# Nanobody mutations against a helix-turn-helix transcriptional regulator

Target, a helix-turn-helix transcriptional regulator from Rhodobacterales: MDIPSARQIIAARALLGINQEKMAEGSGVAIATIRRFEASGSQAKAEVSYRVSTMLKLISFLESRGIQFLFEEDAVGVKLNK

Starting design, a nanobody numbered sequentially along the chain shown: QVQLQESGGGLVQPGGSLRLSCAASGSTISTNNVGWYRQAPGKQREPVAISFLYNNAYYAEPVKGRFTISRDNAQNKVYLQMNSLKPEDTAVYYCWLEFVETMETSWGQGTQVTVSS

Folding the sequences together gives this model.
């Protein structure tokens, strides 16, 4: 299992209807870190560019709000479980 | 309040295998994040493998393909199967639980894994 990409994080925020500031507040991750990660786009090597503990905090927060990240052989996605 | 108790550590030769077990009490693992961290002497505690909800798992790069995390929700236990062990895997391994709704965490007391010829 890989860490979610920048696009998956952006999609997760969109599904929840929250901005980067709200995600920073809820996750405890600095907003500057979130902005840099999301700006990396489809070329994101998030696990290479950022501390693993930071990415785990983002995942935990989004999961607590019902986000599920999907990883398939030829596809990736994001699902909101209500 | 949750309590976590690790077992299964020990001394093993390079290339060997161990299976760590963590028994949780005071809360269910089925609705929470659970996993394993490790700390080698003089190093910071680091994540090794984490089982998120919905069968999503994180593995640290040095252990991918060698370690497998799994759950037994009926027995309220989490396991770490460690294959192809290397001297670099020598550390105290800690069971970890995070309450999904609050993001509060709990730790086990640790079990020593030593990989040496």
């Amino acid at each position: 299992m890989d860490i979610p990409s920048a696009r998956q994080i952006i999609a997760a925020r969109a599904l929840l209807g929250i901005n980067q500031e709200k995600m920073a507040e809820g996750s405890g991750v600095a907003i500057a870190t979130i902005r840099r990660f999301e700006a990396s786009g489809s070329q994101a090597k998030a696990e290479v560019s950022y501390r693993v503990s930071t990415m785990l905090k983002l995942i935990s927060f989004l999961e607590s709000r019902g986000i599920q990240f999907l990883f398939e052989e030829d596809a990736v996605g994001v699902k909101l479980n209500k | 309040q949750v309590q976590l108790q690790e077992s299964g550590g020990g001394l093993v030769q390079p290339g060997g295998s161990l299976r760590l077990s963590c028994a949780a009490s005071g809360s269910t693992i089925s609705t929470n994040n659970v996993g394993w961290y490790r700390q080698a002497p003089g190093k910071q505690r680091e994540p090794v493998a984490i089982s998120f909800l919905y069968n999503n798992a994180y593995y640290a790069e040095p252990v991918k393909g060698r370690f497998t995390i799994s759950r037994d929700n009926a027995q309220n236990k989490v396991y770490l199967q460690m294959n192809s062990l290397k001297p670099e895997d020598t550390a105290v391994y800690y069971c970890w639980l995070e309450f999904v709704e609050t993001m509060e965490t709990s730790w086990g007391q640790g079990t020593q894994v030593t990989v040496s010829s």

The structures and outcomes described here are all computed, not measured, so experiments might show different binding.

## F52I

The mutant F52I was computed to be strongly unfavorable against the starting design, which served as the first running best. F52 sits in CDR2, where its ring packed against L56, I59 and E63 on a target helix. With isoleucine the model no longer placed the complex with confidence, so no replacement contacts can be described. Isoleucine is apolar too, but it is smaller and lacks the flat aromatic ring, which may leave this helical surface poorly covered. The starting design remained the running best.

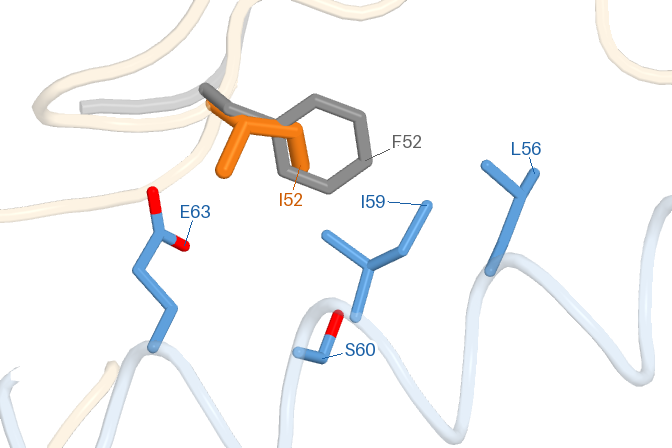
Close-up of F52I laid onto the earlier design's pose, with the old side chain in gray, the new one in orange and target residues L56, I59, S60 and E63 in blue. Each close-up shows one of several predicted models, with close polar atoms joined by dashes; a bond that most other predictions lack is treated as absent in the text.

## A57G/Y58D

The double mutant A57G/Y58D came out far behind the running best in the prediction. Both positions are in CDR2. A57 had only a marginal contact with the target's M1, whereas Y58 packed against I3, V52 and L56. Neither new residue could be assigned dependable contacts, because the modelled placement became uncertain. Aspartate brings a negative charge to a mostly apolar patch, a likely source of trouble, although the pair was not separated and A57G may have contributed. The starting design was kept.

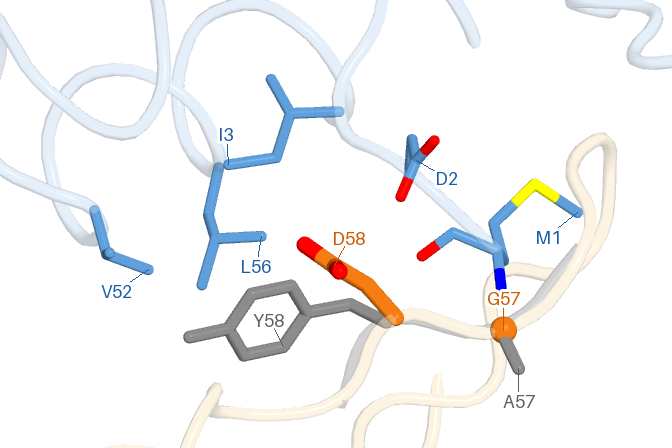
Close-up of A57G/Y58D laid onto the earlier design's pose, with target residues M1, D2, I3, V52 and L56.

## N33D/V100I

For the double mutant N33D/V100I, the modelled interface deteriorated plainly, though less severely than in the mutants above. N33, in CDR1, had hydrogen-bonded to the target's E63, and V100, in CDR3, had packed on S64. The model gave no reliable position for either replacement. Aspartate and E63 would both normally be negatively charged, so repulsion is a plausible cause. V100I only enlarges an apolar side chain, but its share of the loss is unknown. The running best did not change.

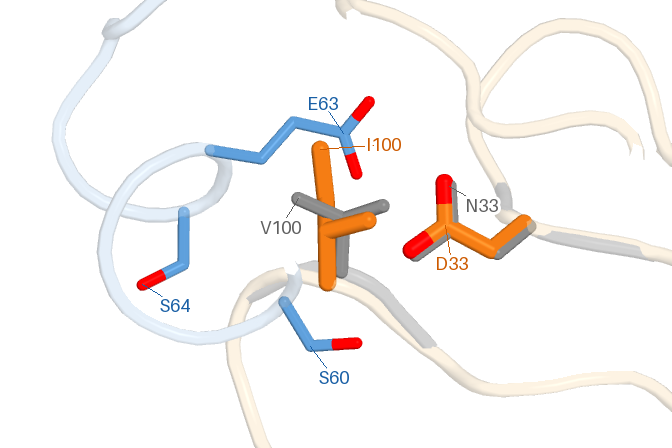
Close-up of N33D/V100I laid onto the earlier design's pose, with target residues S60, E63 and S64.

## I50L/F52Y

The double mutant I50L/F52Y was predicted to be markedly harmful. In CDR2 of the running best, I50 packed on the target's L56, while F52 covered L56, I59 and E63. Once both were changed, the model could not settle on a trustworthy arrangement. Leucine is about the same size as isoleucine and equally apolar, while tyrosine adds a polar hydroxyl to the phenylalanine ring; that hydroxyl may sit badly beside L56 and I59. This mutant alone cannot divide the loss between the two positions. The starting design stayed in place.

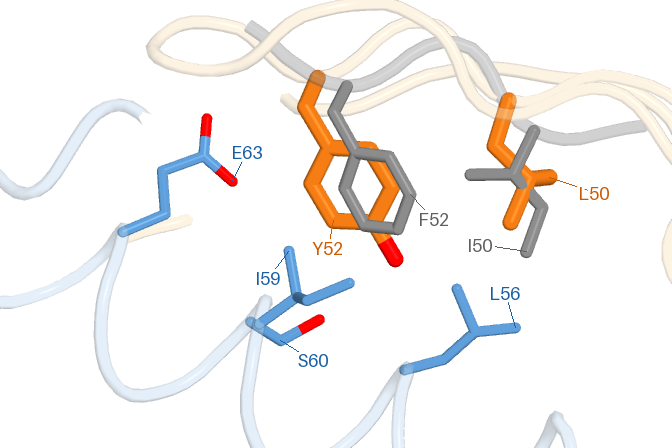
Close-up of I50L/F52Y, with target residues L56, I59, S60 and E63.

## F52Y

Tested by itself, the mutation F52Y was also predicted to diminish binding greatly. The comparison was again with the starting design, whose F52 packed on the target's L56, I59 and E63. Tyrosine keeps the aromatic ring, yet the model lost confidence in how the partners fit together. The added hydroxyl, with its size and polarity, is the probable difficulty. This single mutant shows that F52Y is enough for a large predicted loss without I50L, though it does not show that I50L is harmless. The running best carried on unaltered.

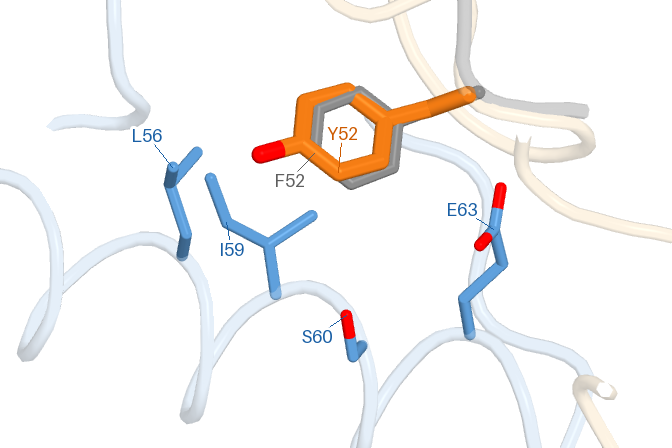
Close-up of F52Y laid onto the earlier design's pose, with target residues L56, I59, S60 and E63.

## N56R

The mutation N56R was computed to be strongly unfavorable. N56, another CDR2 residue, packed on the target's M1, and its side chain hydrogen-bonded to the backbone of F69 in a strand. No dependable contacts were modelled for the arginine. Arginine is much longer than asparagine and positively charged, so it may not fit where the compact amide had been. The starting design was retained.

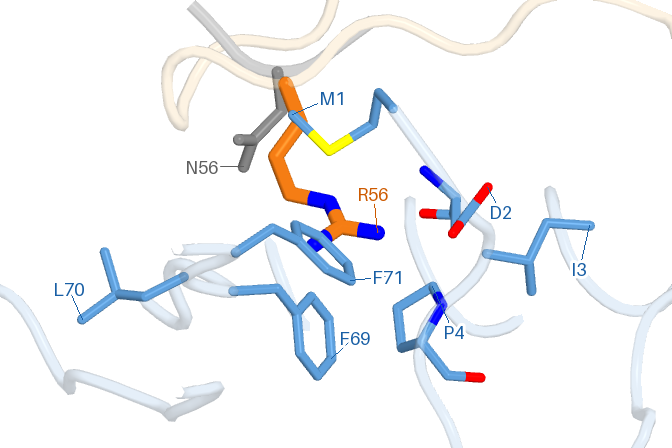
Close-up of N56R laid onto the earlier design's pose, with target residues M1, D2, I3, P4, F69, L70 and F71.

## E101R/M103L

The double mutant E101R/M103L came out far ahead in the prediction and became the new running best. Both positions lie in CDR3. Residue 101 had no steady contact with the target either as glutamate or as arginine. At 103, methionine had packed on F61, and leucine packed on both S60 and F61, all on the target's side of a helix. Elsewhere, the packing of I50 on L56 weakened. Leucine's compact, branched apolar shape may suit the surface around F61, but the contacts do not reveal what the charge reversal at 101 did, and the gain cannot be credited to either mutation alone.

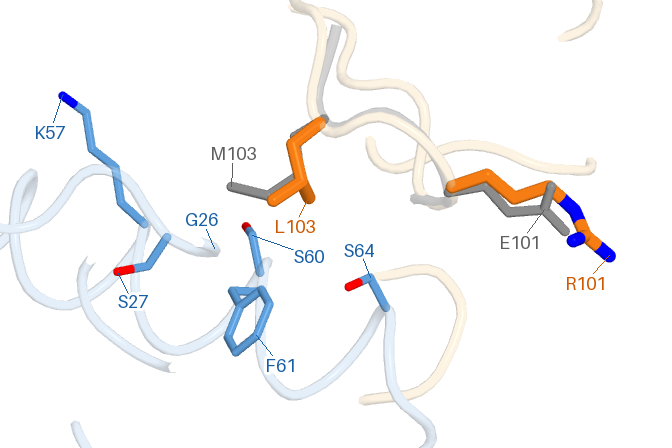
Close-up of E101R/M103L, with target residues G26, S27, K57, S60, F61 and S64.

## L53M/Y58S

Built on the running best with R101 and L103, the double mutant L53M/Y58S was predicted to be severely harmful. L53, in CDR2, used its backbone to hydrogen-bond to the target's E63; Y58 packed on I3, V52 and L56. The model found no convincing placement for the changed binder. Serine is small and polar, so it probably cannot replace the broad packing of tyrosine. The effect of L53M remains unresolved, since the two were changed together. The R101/L103 design was kept.

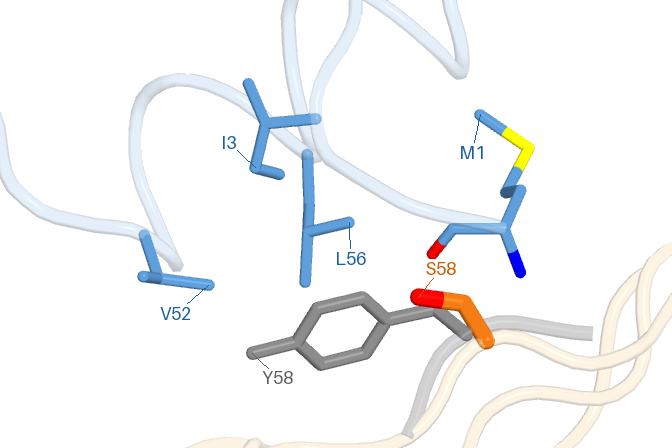
Close-up of Y58S from the L53M/Y58S mutant, laid onto the earlier design's pose, with target residues M1, I3, V52 and L56.

## L103D

With the mutation L103D, the modelled interface deteriorated drastically. L103 in CDR3 had packed on the target's S60 and F61. After the change to aspartate, the predicted pose was too uncertain to supply contacts. A charged carboxylate is a poor substitute for an apolar side chain beside F61, which is the likely reason for the loss. Leucine was therefore retained at 103 in the running best.

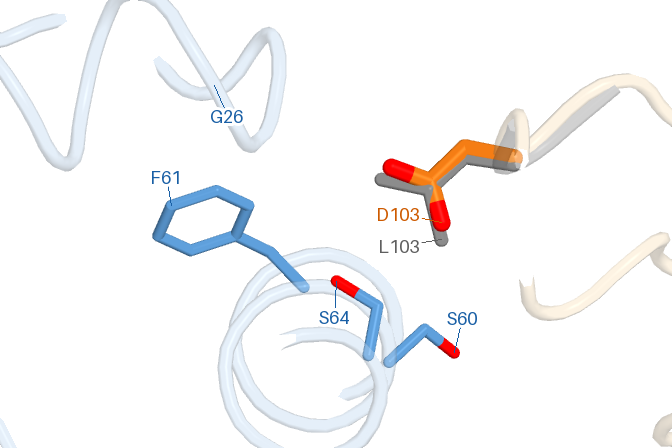
Close-up of L103D laid onto the earlier design's pose, with target residues G26, S60, F61 and S64.

## L53F

The mutation L53F came out far behind in the prediction. In the running best, L53 touched the target through a backbone hydrogen bond to E63, an interaction that does not inherently require a leucine side chain. Even so, the phenylalanine mutant had no confidently modelled pose. The contacts do not explain the size of the loss; the bulkier ring may disturb this part of CDR2, but that is only a possibility. The running best was left as it was.

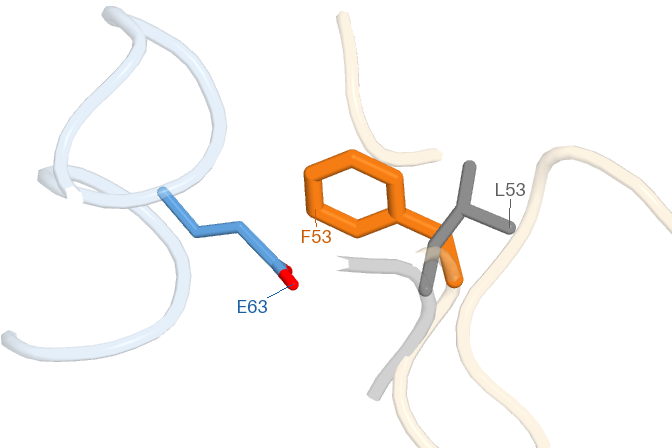
Close-up of L53F laid onto the earlier design's pose, with target residue E63.

## I50N/Y58F

The double mutant I50N/Y58F was predicted to diminish binding heavily. In the running best, I50 made only slight contact with the target's L56, while Y58 packed on I3, V52 and L56. Neither replacement was placed reliably. Phenylalanine keeps the ring at 58 and removes only the hydroxyl, whereas asparagine puts a polar amide near apolar L56. The latter looks the less suitable chemistry, but the pair was not separated, so neither mutation can be singled out. Both original residues stayed.

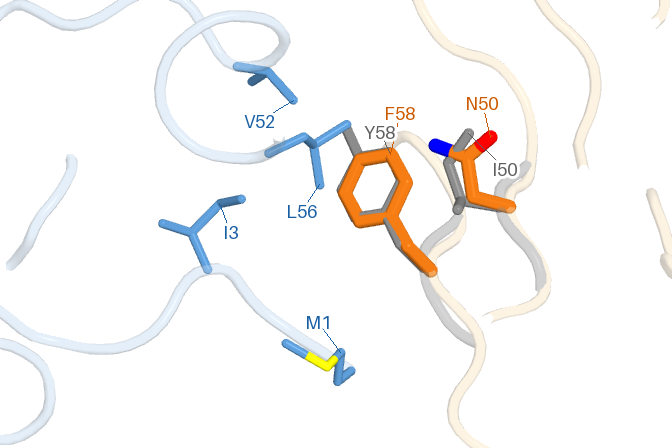
Close-up of I50N/Y58F laid onto the earlier design's pose, with target residues M1, I3, V52 and L56.

## Y58L

The mutation Y58L was predicted to boost binding clearly, and the mutant replaced the running best. Y58 had packed on the target's I3, V52 and L56; L58 kept those contacts and added M55. Around it, Y37 and I50 now packed on L56, and V100 moved from S64 to E63. The salt bridge between the binder's K64 and the target's D2 disappeared, yet the overall prediction still improved. A flexible, wholly apolar leucine probably matches this greasy patch better than tyrosine with its polar hydroxyl.

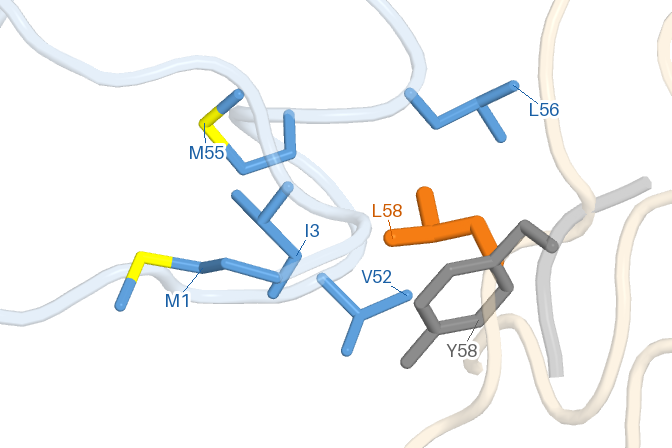
Close-up of Y58L, with target residues M1, I3, V52, M55 and L56.

## N55M

Tested against the L58 design, the mutation N55M was computed to be highly unfavorable. N55, in CDR2, packed on the target's I59, and it hydrogen-bonded to E63 through both backbone and side chain. Its side chain also bonded to the backbone of I67 and F69. M55 instead packed on P4, I59 and F71. Nearby, Y54 gained packing on Q68 but lost its backbone hydrogen bond to E63, F52 lost its packing on E63, and Y37 came away from L56. Methionine lacks the amide needed to keep the side-chain hydrogen bonds, and its apolar packing apparently did not compensate. N55 was kept.

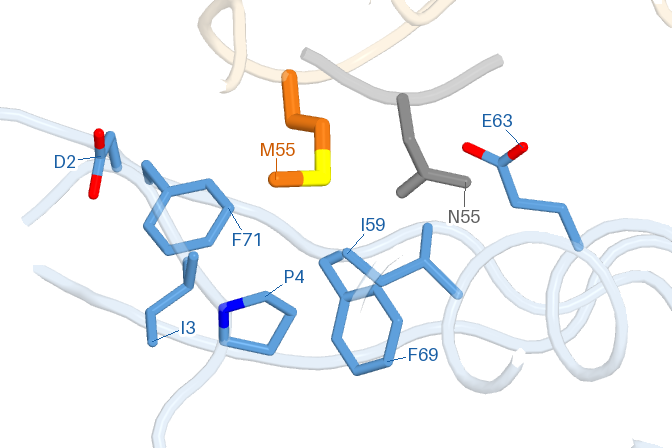
Close-up of N55M, with target residues D2, I3, P4, I59, E63, F69 and F71.

## F52S

The mutation F52S was predicted to be very harmful. As in the earlier designs, F52 packed on the target's L56, I59 and E63 in the running best. No trustworthy contacts could be assigned to S52. Serine is both small and polar, so it probably leaves the apolar surface of L56 and I59 largely uncovered. Phenylalanine remained at this position.

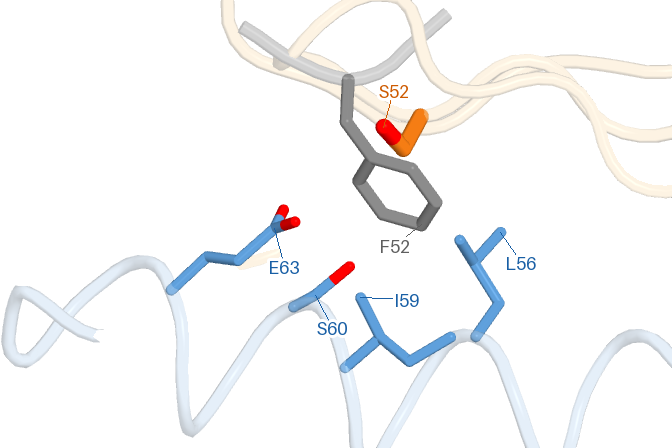
Close-up of F52S, with target residues L56, I59, S60 and E63.

## L58I

The mutation L58I was predicted to be essentially neutral, so the running best kept its leucine. I58 still packed on the target's V52, M55 and L56, though the contact with I3 was lost. Leucine and isoleucine are similar in size and equally apolar, which probably explains why the exchange made so little difference.

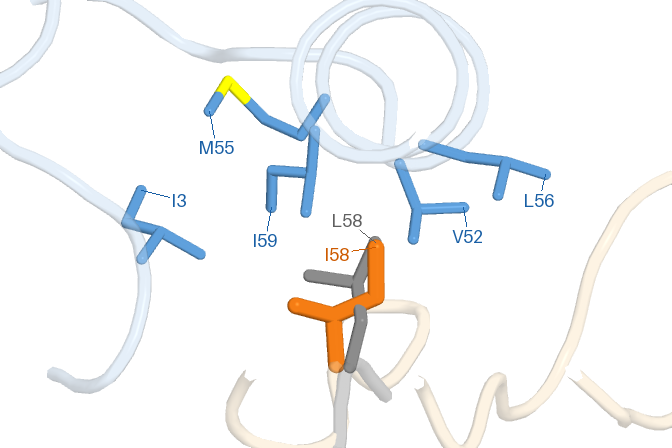
Close-up of L58I, with target residues I3, V52, M55, L56 and I59.

## E98Y

The mutation E98Y came out far behind in the prediction. E98, in CDR3, had hydrogen-bonded to the target's S60; Y98 packed on S60 instead, and the whole pose shifted. N33 exchanged its hydrogen bond to E63 for one to S60, while Y37 lost L56 and P47 lost S53. Y54 gained packing on Q68 and V100 on S64, without rescuing the prediction. Tyrosine is bulkier than glutamate and carries no negative charge, so it may not fit the same space. E98 was retained.

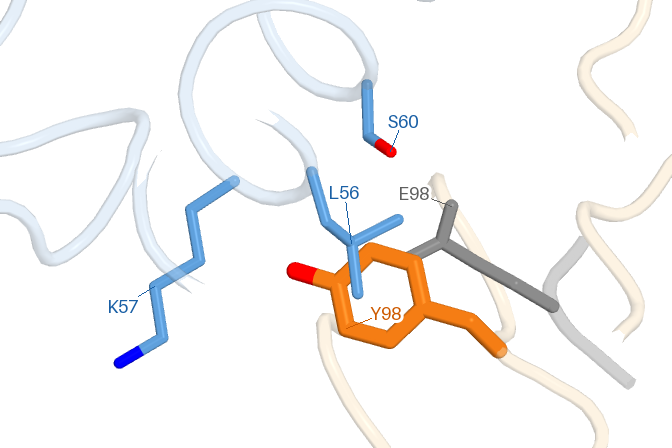
Close-up of E98Y, with target residues L56, K57 and S60.

## F52W/L58V

For the double mutant F52W/L58V, the modelled interface deteriorated severely. F52 had packed on the target's L56, I59 and E63, and L58 on I3, V52, M55 and L56. The model could not position the altered CDR2 with confidence. Tryptophan is larger than phenylalanine and may be too bulky here, while valine is smaller than leucine and may fill less of its patch. The two effects cannot be separated. The running best was not replaced.

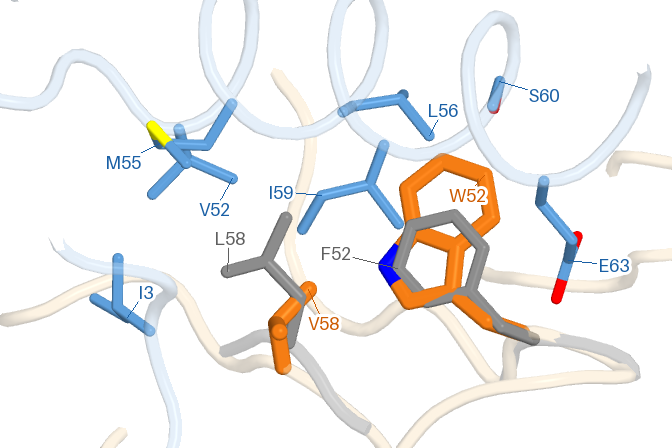
Close-up of F52W/L58V laid onto the earlier design's pose, with target residues I3, V52, M55, L56, I59, S60 and E63.

## Final design

The overall best was the Y58L mutant, which also carries E101R and M103L. It was predicted to be far better than the starting design, with moderate confidence in its modelled interface.

Final design: QVQLQESGGGLVQPGGSLRLSCAASGSTISTNNVGWYRQAPGKQREPVAISFLYNNALYAEPVKGRFTISRDNAQNKVYLQMNSLKPEDTAVYYCWLEFVRTLETSWGQGTQVTVSS

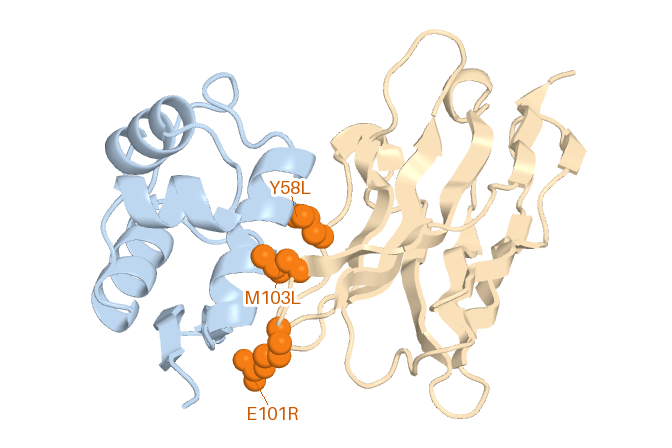
The whole final complex, with the target in pale blue, the binder in pale orange and the side chains that differ from the start as orange spheres.

## What this target favors in a binder

The predictions favor a CDR2 that covers the apolar face of the target's helix and also meets its polar edge. At position 52 they favor phenylalanine, over L56 and I59: isoleucine, tyrosine and serine each carried a large predicted penalty alone, and tryptophan did so alongside L58V. At 58, near I3, V52, M55 and L56, they favor a medium-sized apolar side chain, with leucine ahead of tyrosine and isoleucine about level with leucine. Aspartate, serine, phenylalanine and valine appeared there only in losing pairs, so their separate effects remain uncertain.

Asparagine is favored at 55, where its side chain can hydrogen-bond to E63 and to the strand backbone at I67 and F69. Asparagine at 56 was favored over arginine, though only in the starting design. Leucine at 53 is best left alone, even if the contacts do not say why. An apolar residue at 50 suits L56, but its replacements were never tested singly.

In CDR3, the predictions favor leucine over aspartate at 103, near S60, F61 and S64, and glutamate over tyrosine at 98, beside S60. Arginine at 101 arrived together with L103, so its own value is unproven. In CDR1, N33 bonds to E63; placing an acid there is a doubtful choice, although N33D was tested only with V100I. Overall, the predictions advise against putting charge or small polar groups on the apolar patches, and against giving up the amide at 55 for extra apolar packing.